# Side-chain changes in an antibody Fv against a HicB-like antitoxin

The target was a HicB-like antitoxin domain-containing protein from unclassified Desulfobacteraceae.

Target sequence: MLQNYPVNIIPDENSTVIACFPDVPEAMTVGTDEANALEWAQDALVVALSSYMDDRRDIPEPSFPEPGQKTVPLPSSFAVKLKIYQTKHHQIIKEAA

Starting Fv: VH: EVQLQESGPSLVKPSQTLSLTCSVTGDSNEFTSYSWIRKFPGNKLEYMGYIYYSGNTNYHPSLKSRISITRDTSKNQYYLQLNSVTTEDTATYYCARYIYDYWGQGTSVTVSS VL: DIVLTQSPATLSVTPGDSVSLSCRASQSVFNQLHWYQQKSHESPRLLIKYATTLMSGIPSRFSGSGSGTDFTLSINSVETEDFGMYFCQQDFASPYTFGGGTKLEIK

Predicted complex (target, then binder):
């Protein structure tokens, strides 16, 4: 659920590769090639989602991967923390409504 | 209530190693990163490098041969080591948490004989 | 390196004026552009993250706009505590870089 986010790998004009997350627009990075971009993509994703928690925002859930998309896993301990946060956050929204 | 505080020498001689410590207190997000940033005379800010929660580091290319950023997670401390300093390394040094929403007070370092 | 060019270098205004500060990137940074204020003898303070998101505790007279290469920090009705340096910063591509700053000063 909050574990594997689809990532788009987009060639750039400068012989570089952009990794971006459709579900988490703040999580973008560039690499020298696909492997390099994916290497940095997990760090970018984790830090961006951590910022959602700091802002007390609803965590964007990962979409189902479309053909041609790769996925980036969250570290297991972070995924647990994110799930606990999201559960509490949904309780707060539900009670306020 | 997250607080960052830099500590270390205020005067370093040329060719020596500058060593600074960033002490973090309060509720810190263990899945974040910490950066070292310096401000030169003339109000120019330079991003020196960072260390992710994973232990991965990224350094400014111009500093890569002489910089080291490390951490002690049990003490919640982050360390900057800059080797072979010159007078051009005279600056105020800051540590900051990603997305730079918490900054230390800064520590002024002068490199002089 | 992605160069961030801030203009004007100095902006002299009277309290109550509304102002706009510009940051132009040498290539697209999408929305990964952040704005900081730094007053004399203080640490930088984050005002706006991701081009438009106002940080908690920052007065609503501050706002950010733009994407890609052209970004603007706006201050509606400048107050005396707003005078100081303003920097933009990108974290899209390594090395992360800061703009040269805009000094907001009293006329």
């Amino acid at each position: 659920m909050l574990q594997n986010y689809p990532v788009n790998i987009i060639p750039d004009e400068n012989s570089t590769v952009i990794a971006c997350f459709p579900d988490v627009p703040e999580a973008m990075t560039v690499g020298t090639d696909e492997a390099n971009a994916l290497e940095w993509a997990q760090d970018a994703l984790v830090v961006a989602l951590s910022s959602y928690m700091d802002d007390r925002r609803d965590i964007p859930e990962p979409s189902f991967p479309e053909p041609g998309q790769k996925t980036v896993p969250l570290p297991s301990s972070f995924a647990v923390k994110l799930k606990i946060y999201q559960t509490k956050h949904h309780q707060i929204i539900k009670e306020a409504a | 209530e997250v607080q960052l505080q830099e500590s270390g020498p205020s005067l370093v001689k040329p060719s020596q190693t500058l060593s600074l410590t960033c002490s973090v207190t309060g509720d810190s997000n263990e899945f974040t990163s910490y950066s070292w940033i310096r401000k030169f005379p003339g109000n120019k800010l330079e991003y020196m490098g960072y260390i992710y929660y994973s232990g991965n580091t990224n350094y400014h290319p111009s500093l890569k041969s002489r910089i080291s950023i490390t951490r002690d997670t049990s003490k919640n401390q982050y360390y900057l080591q800059l080797n072979s300093v010159t007078t051009e390394d005279t600056a105020t040094y800051y540590c900051a948490r990603y997305i730079y929403d918490y900054w230390g007070q800064g520590t002024s370092v002068t490199v002089s004989s | 390196d992605i160069v961030l060019t801030q203009s004007p270098a100095t902006l002299s205004v009277t309290p109550g004026d509304s102002v706009s500060l510009s940051c132009r990137a040498s290539q697209s940074v999408f929305n990964q552009l952040h704005w900081y204020q730094q007053k004399s003898h203080e640490s930088p303070r984050l005002l706006i993250k991701y081009a438009t998101t106002l940080m908690s505790g920052i007065p609503s007279r501050f706002s950010g706009s733009g994407s890609g290469t052209d970004f603007t920090l706006s201050i509606n009705s400048v107050e005396t505590e707003d005078f100081g340096m303003y920097f933009c910063q990108q974290d899209f591509a390594s090395p992360y870089t800061f703009g040269g700053g805009t000094k907001l000063e009293i006329k």

The site combined a helical stretch from Glu39 to Asp55, a helical patch around Phe78, and strands carrying Asp12, Ile18, Met28 and Val30. VH mainly faced the helices, while VL covered the strands and the loop at Glu26.

Every structure and binding effect described here was predicted by computation, not measured. Binder residues are marked VH or VL and numbered sequentially along each chain; unmarked residues are the target's. Each candidate was made from and compared with the baseline, the best design up to that point.

## 1. VH Tyr98 and VL Gln27

Changing VH Tyr98 to Ile and VL Gln27 to Lys was predicted to be tolerated, without improving the rank. Isoleucine took over the tyrosine's packing against Val47. The lysine replaced a glancing contact with Asn14 by a salt bridge to Asp12. Neither change was kept.

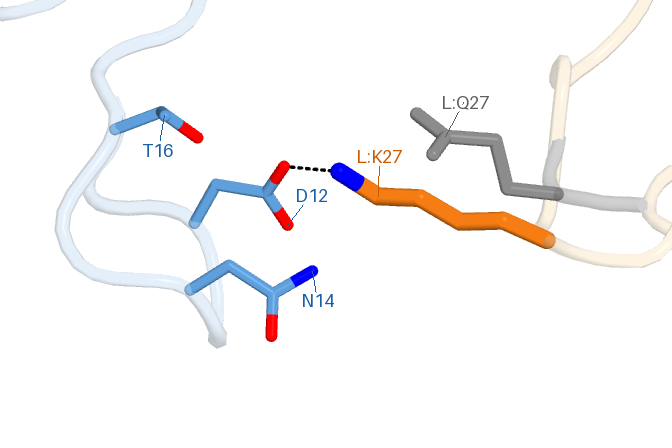
VL Gln27 to Lys near Asp12, Asn14 and Thr16, with the old side chain gray, the new one orange and target residues blue. Here and below, any dashes link polar atoms that lie close in one sampled model; the description keeps to bonds found in a majority of the models.

## 2. VL Phe30

VL Phe30 to Tyr ranked better and became the baseline. In CDR-L1, phenylalanine had rested on Ile18 and Met28, whereas tyrosine rested on Met28 alone. The added hydroxyl found no evident partner, so the contacts left the gain unexplained.

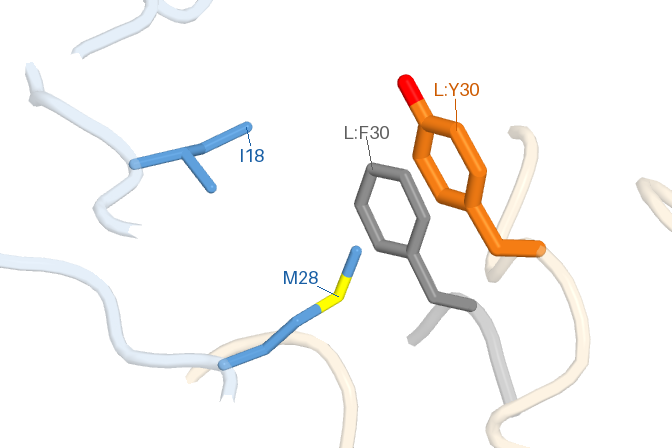
VL Phe30 to Tyr beside Ile18 and Met28.

## 3. VH Tyr52

With VH Tyr52 changed to Glu, the modelled interaction got far weaker. This CDR-H2 ring had covered Trp40, Asp43 and Val47. Glutamate kept only the Asp43 contact, bringing two negative charges together, and their repulsion probably contributed to the loss. The change was dropped.

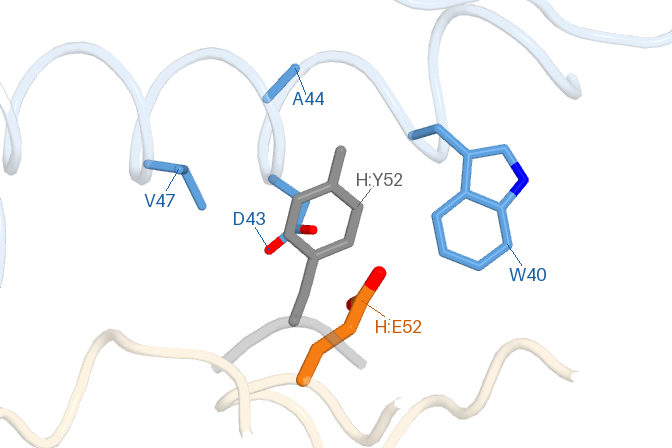
VH Tyr52 to Glu among Trp40, Asp43, Ala44 and Val47.

## 4. VH Ser33 and VH Tyr53

The candidate carrying VH Ser33 to Tyr and VH Tyr53 to Asn ranked worse and was discarded. The new tyrosine packed against Val47, which serine had only brushed. Asparagine, however, retained neither the old ring's hydrogen bond to Asp43 nor its packing on Asp43, Val46 and Val47. VH Asn29 also lost hydrogen bonds to Ser50 and Asp54.

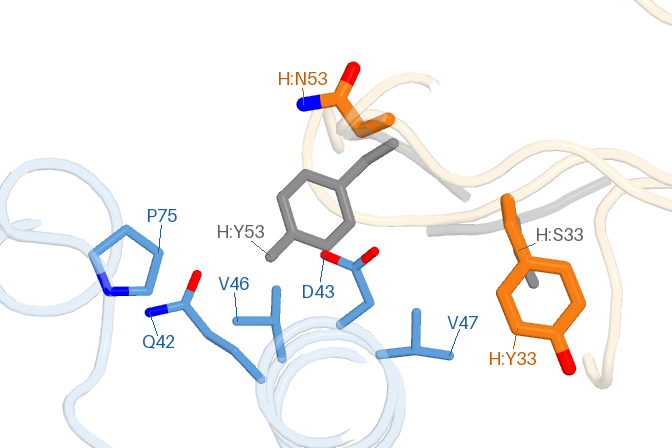
VH Tyr53 to Asn and VH Ser33 to Tyr, with Asp43, Val46 and Val47.

## 5. VH Asn56 and VL Ala93

VH Asn56 to Arg together with VL Ala93 to Lys was predicted to strengthen binding, and both entered the baseline. Asparagine had touched Trp40 and hydrogen-bonded to Asp43; arginine stayed on Trp40 and formed salt bridges with both Glu39 and Asp43. In CDR-L3, lysine packed on Val30, which alanine had hardly reached, and paired with Asp12.

Both long, positive side chains plausibly suited these acidic surroundings, though their contributions could not be separated. Meanwhile VH Tyr50 settled against Trp40, and VH Asp101 came close to the similarly charged Asp54.

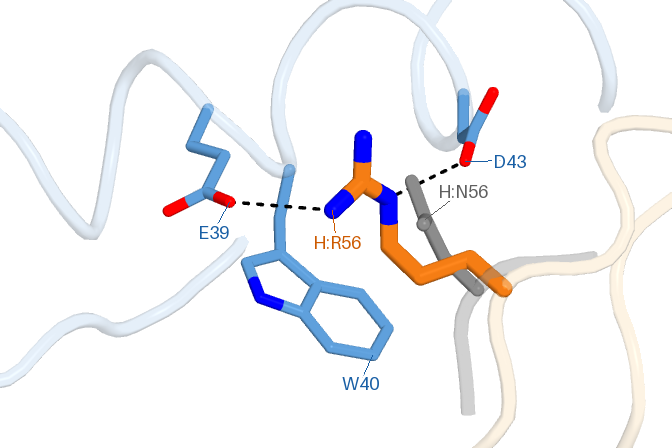
VH Asn56 to Arg beside Glu39, Trp40 and Asp43.

## 6. VH Tyr50 and VH Tyr52

Changing VH Tyr50 to Asp and VH Tyr52 to Ser left the rank about the same, and the baseline stood. Both rings' packing on Trp40 disappeared, and aspartate made no lasting contact. Serine also gave up Val47 but hydrogen-bonded to Asp43. This suggested that the glutamate in candidate 3 had suffered more from its charge than from the missing ring.

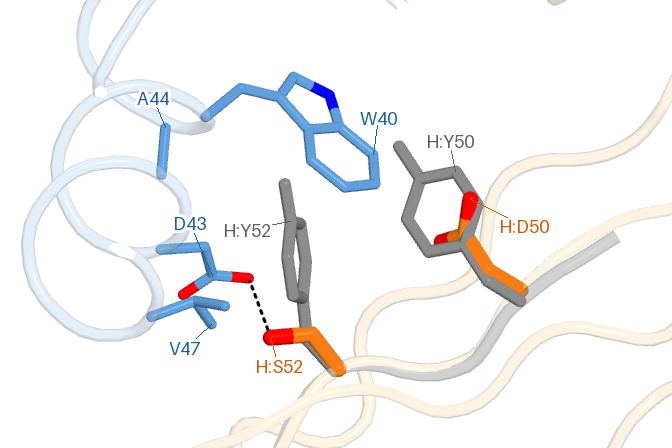
VH Tyr52 to Ser and VH Tyr50 to Asp, with Trp40, Asp43 and Val47.

## 7. VH Asp101 and VL Gln32

VH Asp101 to Lys with VL Gln32 to Met was predicted to boost binding, and the pair was carried forward. In CDR-H3, lysine found no stable partner but removed the negative charge near Asp54. Methionine kept glutamine's packing on Met28 while losing its hydrogen bond to the Glu26 backbone. Reduced repulsion, a more hydrophobic neighbor for Met28, or both could have accounted for the gain.

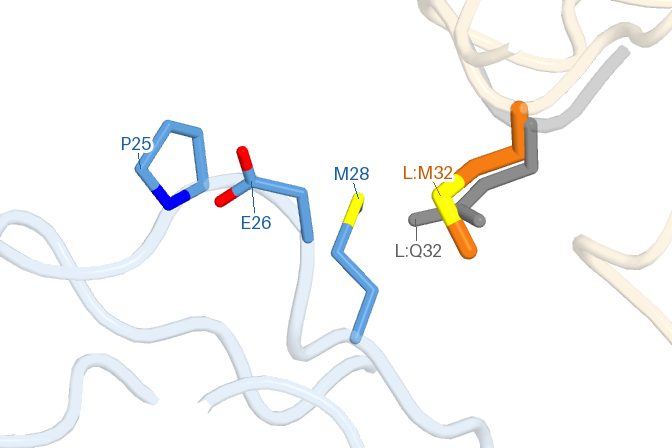
VL Gln32 to Met near Pro25, Glu26 and Met28.

## 8. VH Thr32 and VH Arg56

VH Thr32 to Pro and VH Arg56 to Lys ranked far worse together and were dropped. Proline lost threonine's light touch on Val47. Lysine kept Trp40 and the Asp43 salt bridge, but met Glu39 only through its backbone. In CDR-H1, VH Asn29 and VH Phe31 both lost hydrogen bonds to Ser50, so proline may have distorted that loop.

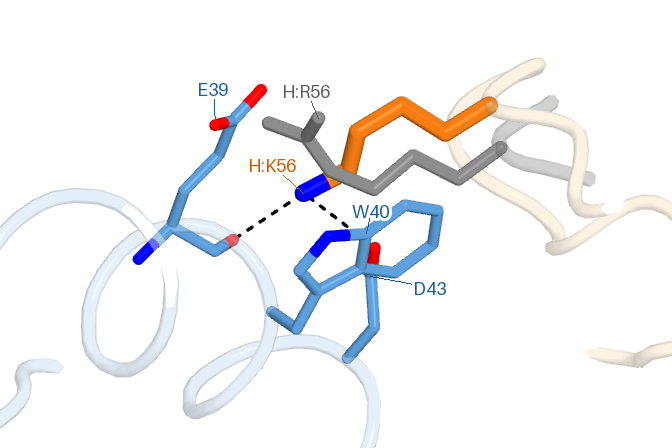
VH Arg56 to Lys beside Glu39, Trp40 and Asp43.

## 9. VH Asn58 and VL Asn31

The modelled interaction got weaker with VH Asn58 to Asp and VL Asn31 to Ser, so neither was retained. Aspartate only grazed Trp40, where asparagine had packed, and serine lost a marginal contact with Pro25. Adding negative charge on this acidic face may also have hurt.

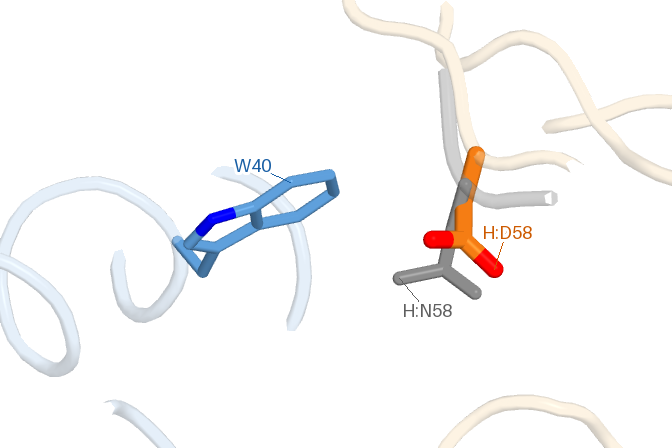
VH Asn58 to Asp next to Trp40.

## 10. VH Tyr53

On its own, VH Tyr53 to Val was predicted to be severely damaging and was rejected. Tyrosine had hydrogen-bonded to Asp43 while lying against Val46 and Val47. Valine, short and without a polar group, held none of these contacts. VH Phe31 also slipped off Val46, suggesting that the two rings supported each other.

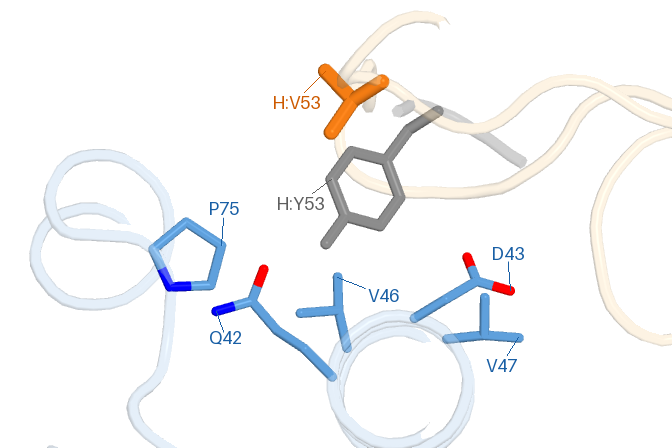
VH Tyr53 to Val, with Asp43, Val46 and Val47.

## 11. VH Tyr50 and VH Tyr53

Combining VH Tyr50 to Asp with VH Tyr53 to Gln ranked worse, leaving the baseline in place. Aspartate again lost Trp40. Glutamine preserved the Asp43 hydrogen bond and Val46 contact but missed Val47, and VH Phe31 lost Val46 and Ser50. Since the same aspartate had been tolerated in candidate 6, albeit with a different partner, glutamine was the likelier cause.

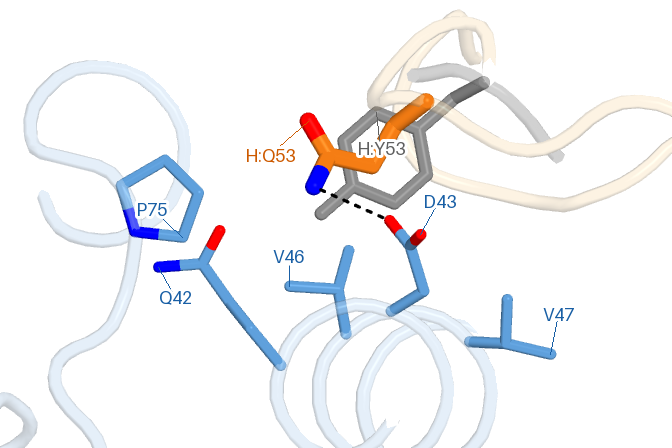
VH Tyr53 to Gln, with Asp43, Val46 and Val47.

## 12. VH Arg56 and VL Met32

Returning VH Arg56 to Asn while changing VL Met32 to Arg was predicted to be roughly neutral, and neither was adopted. Asparagine stayed on Trp40 but traded both salt bridges for a hydrogen bond to Asp43. The new arginine packed on Met28, as methionine had, and hydrogen-bonded to the Glu26 backbone. A gain in VL may have offset a loss in VH.

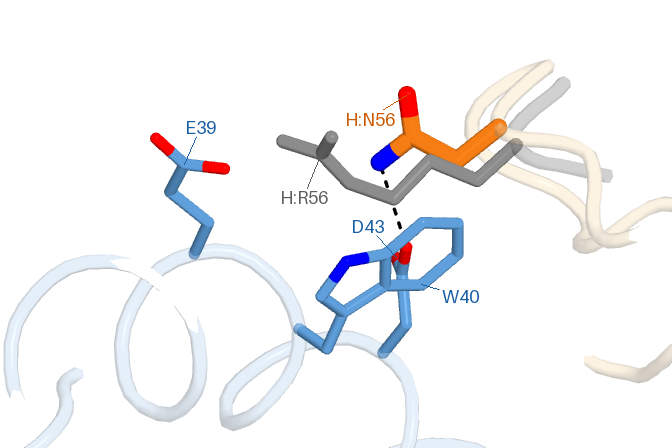
VH Arg56 to Asn beside Glu39, Trp40 and Asp43.

## 13. VH Arg56 and VL Asn31

VH Arg56 to Gln plus VL Asn31 to Glu was predicted to diminish binding and was set aside. Glutamine kept Trp40 and hydrogen-bonded to Asp43, without the salt bridges. Glutamate lost the faint Pro25 contact and gained none. Together they made the binder more negative, probably a poor match for this acidic site.

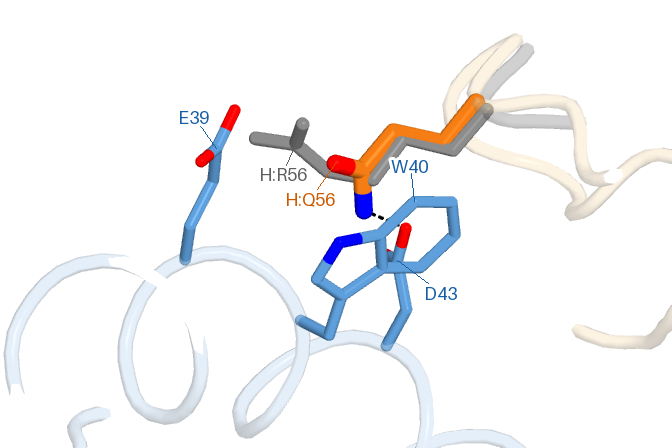
VH Arg56 to Gln beside Glu39, Trp40 and Asp43.

## 14. VH Phe31

VH Phe31 to Ile ranked far worse and was not kept. The ring had contacted Val46, Ser77, Phe78 and Lys81, while its backbone hydrogen-bonded to Ser50. Isoleucine reached only Phe78, and VH Tyr53 shifted from Asp43 and Val47 toward Gln42 and Pro75. Hydrophobicity alone apparently could not replace the broad, flat ring.

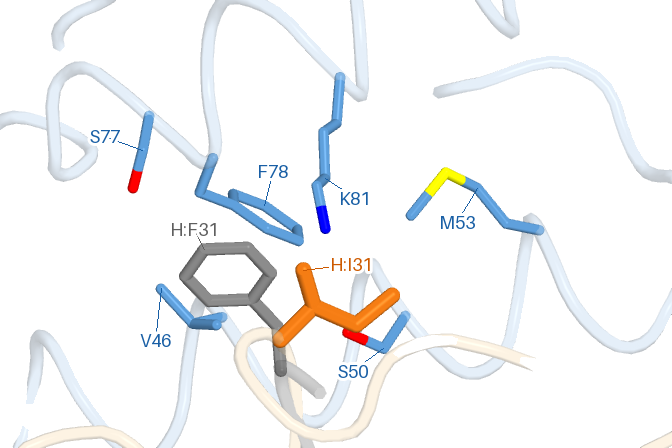
VH Phe31 to Ile among Val46, Ser50, Ser77, Phe78 and Lys81.

## 15. VH Tyr53

Changing VH Tyr53 to Leu was predicted to weaken binding, and tyrosine stayed. Although larger than valine, leucine also made no sustained contact with Asp43, Val46 or Val47. The position seemed to need both the ring's reach and its hydroxyl.

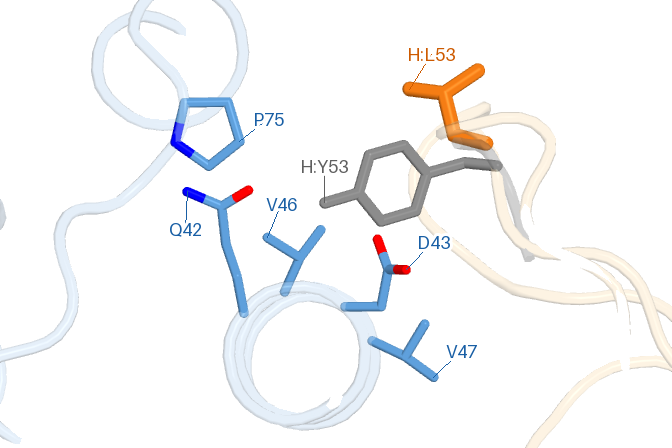
VH Tyr53 to Leu, with Asp43, Val46 and Val47.

## 16. VH Ser54 and VL Phe92

With VH Ser54 to Thr and VL Phe92 to Arg, the modelled interaction got much weaker, and both were discarded. Threonine kept serine's hydrogen bond to Asp43 and packed against it, while VH Tyr53 lost that residue. Arginine exchanged phenylalanine's packing on Ile18, Met28 and Val30 for a salt bridge to Asp12. Uncovering the hydrophobic patch and displacing the tyrosine could each have been costly.

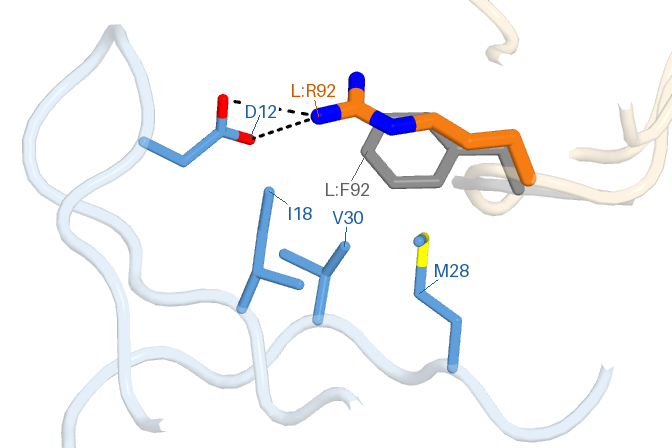
VL Phe92 to Arg, with Asp12, Ile18, Met28 and Val30.

## 17. VL Tyr50 and VL Phe92

The pairing of VL Tyr50 to Glu with VL Phe92 to Pro ranked worse and was dropped. In CDR-L2, glutamate still touched Glu26 but now set like charges together. Proline kept Met28 while losing Ile18 and Val30. New contacts elsewhere, including a salt bridge from VH Lys101 to Asp55, evidently did not compensate.

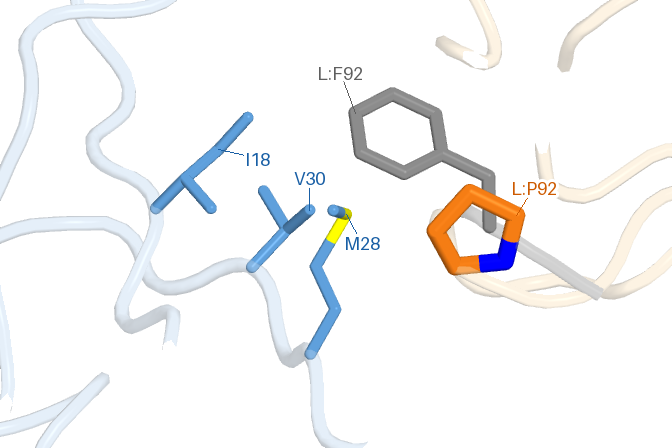
VL Phe92 to Pro beside Ile18, Met28 and Val30.

## The final design

Candidate 7 was the best overall and ranked far better than the start, with a confidently predicted interface. It carried VH Asn56 to Arg, VH Asp101 to Lys, VL Phe30 to Tyr, VL Gln32 to Met and VL Ala93 to Lys.

Final Fv: VH: EVQLQESGPSLVKPSQTLSLTCSVTGDSNEFTSYSWIRKFPGNKLEYMGYIYYSGRTNYHPSLKSRISITRDTSKNQYYLQLNSVTTEDTATYYCARYIYKYWGQGTSVTVSS VL: DIVLTQSPATLSVTPGDSVSLSCRASQSVYNMLHWYQQKSHESPRLLIKYATTLMSGIPSRFSGSGSGTDFTLSINSVETEDFGMYFCQQDFKSPYTFGGGTKLEIK

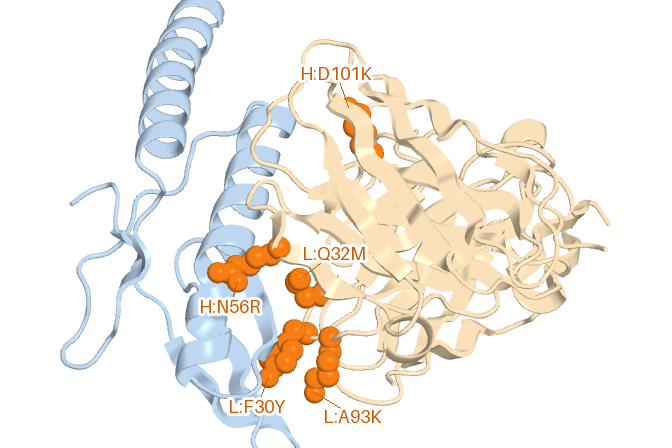
The whole final complex, with the target pale blue, the binder pale orange and side chains that differ from the start as orange spheres.

## What this target wants from a binder

The predictions favored aromatic rings on the hydrophobic patches. Single changes gave the clearest support to VH Phe31 against Val46 and Phe78, and to VH Tyr53 spanning Asp43, Val46 and Val47. Over Ile18 and Met28, tyrosine outranked phenylalanine at VL position 30. VL Phe92 also looked worth keeping there, though it was replaced only in paired changes. The rings at VH positions 50, 52 and 98 appeared more replaceable.

Around these patches, the models favored positive side chains facing acids: VH Arg56 at Glu39 and Asp43, VL Lys93 at Asp12, and lysine rather than aspartate at VH position 101. VL Met32 on Met28 accompanied that last gain; each of these four arrived in a pair. VH Arg97 at Asp54 and VL Lys49 at Asp55 fitted the charge pattern but were never varied.

The predictions argued against acidic side chains beside Asp43 or Glu26, aliphatic substitutes for VH Phe31 or VH Tyr53, and, less certainly, proline at VH position 32 or trading hydrophobic coverage for a salt bridge.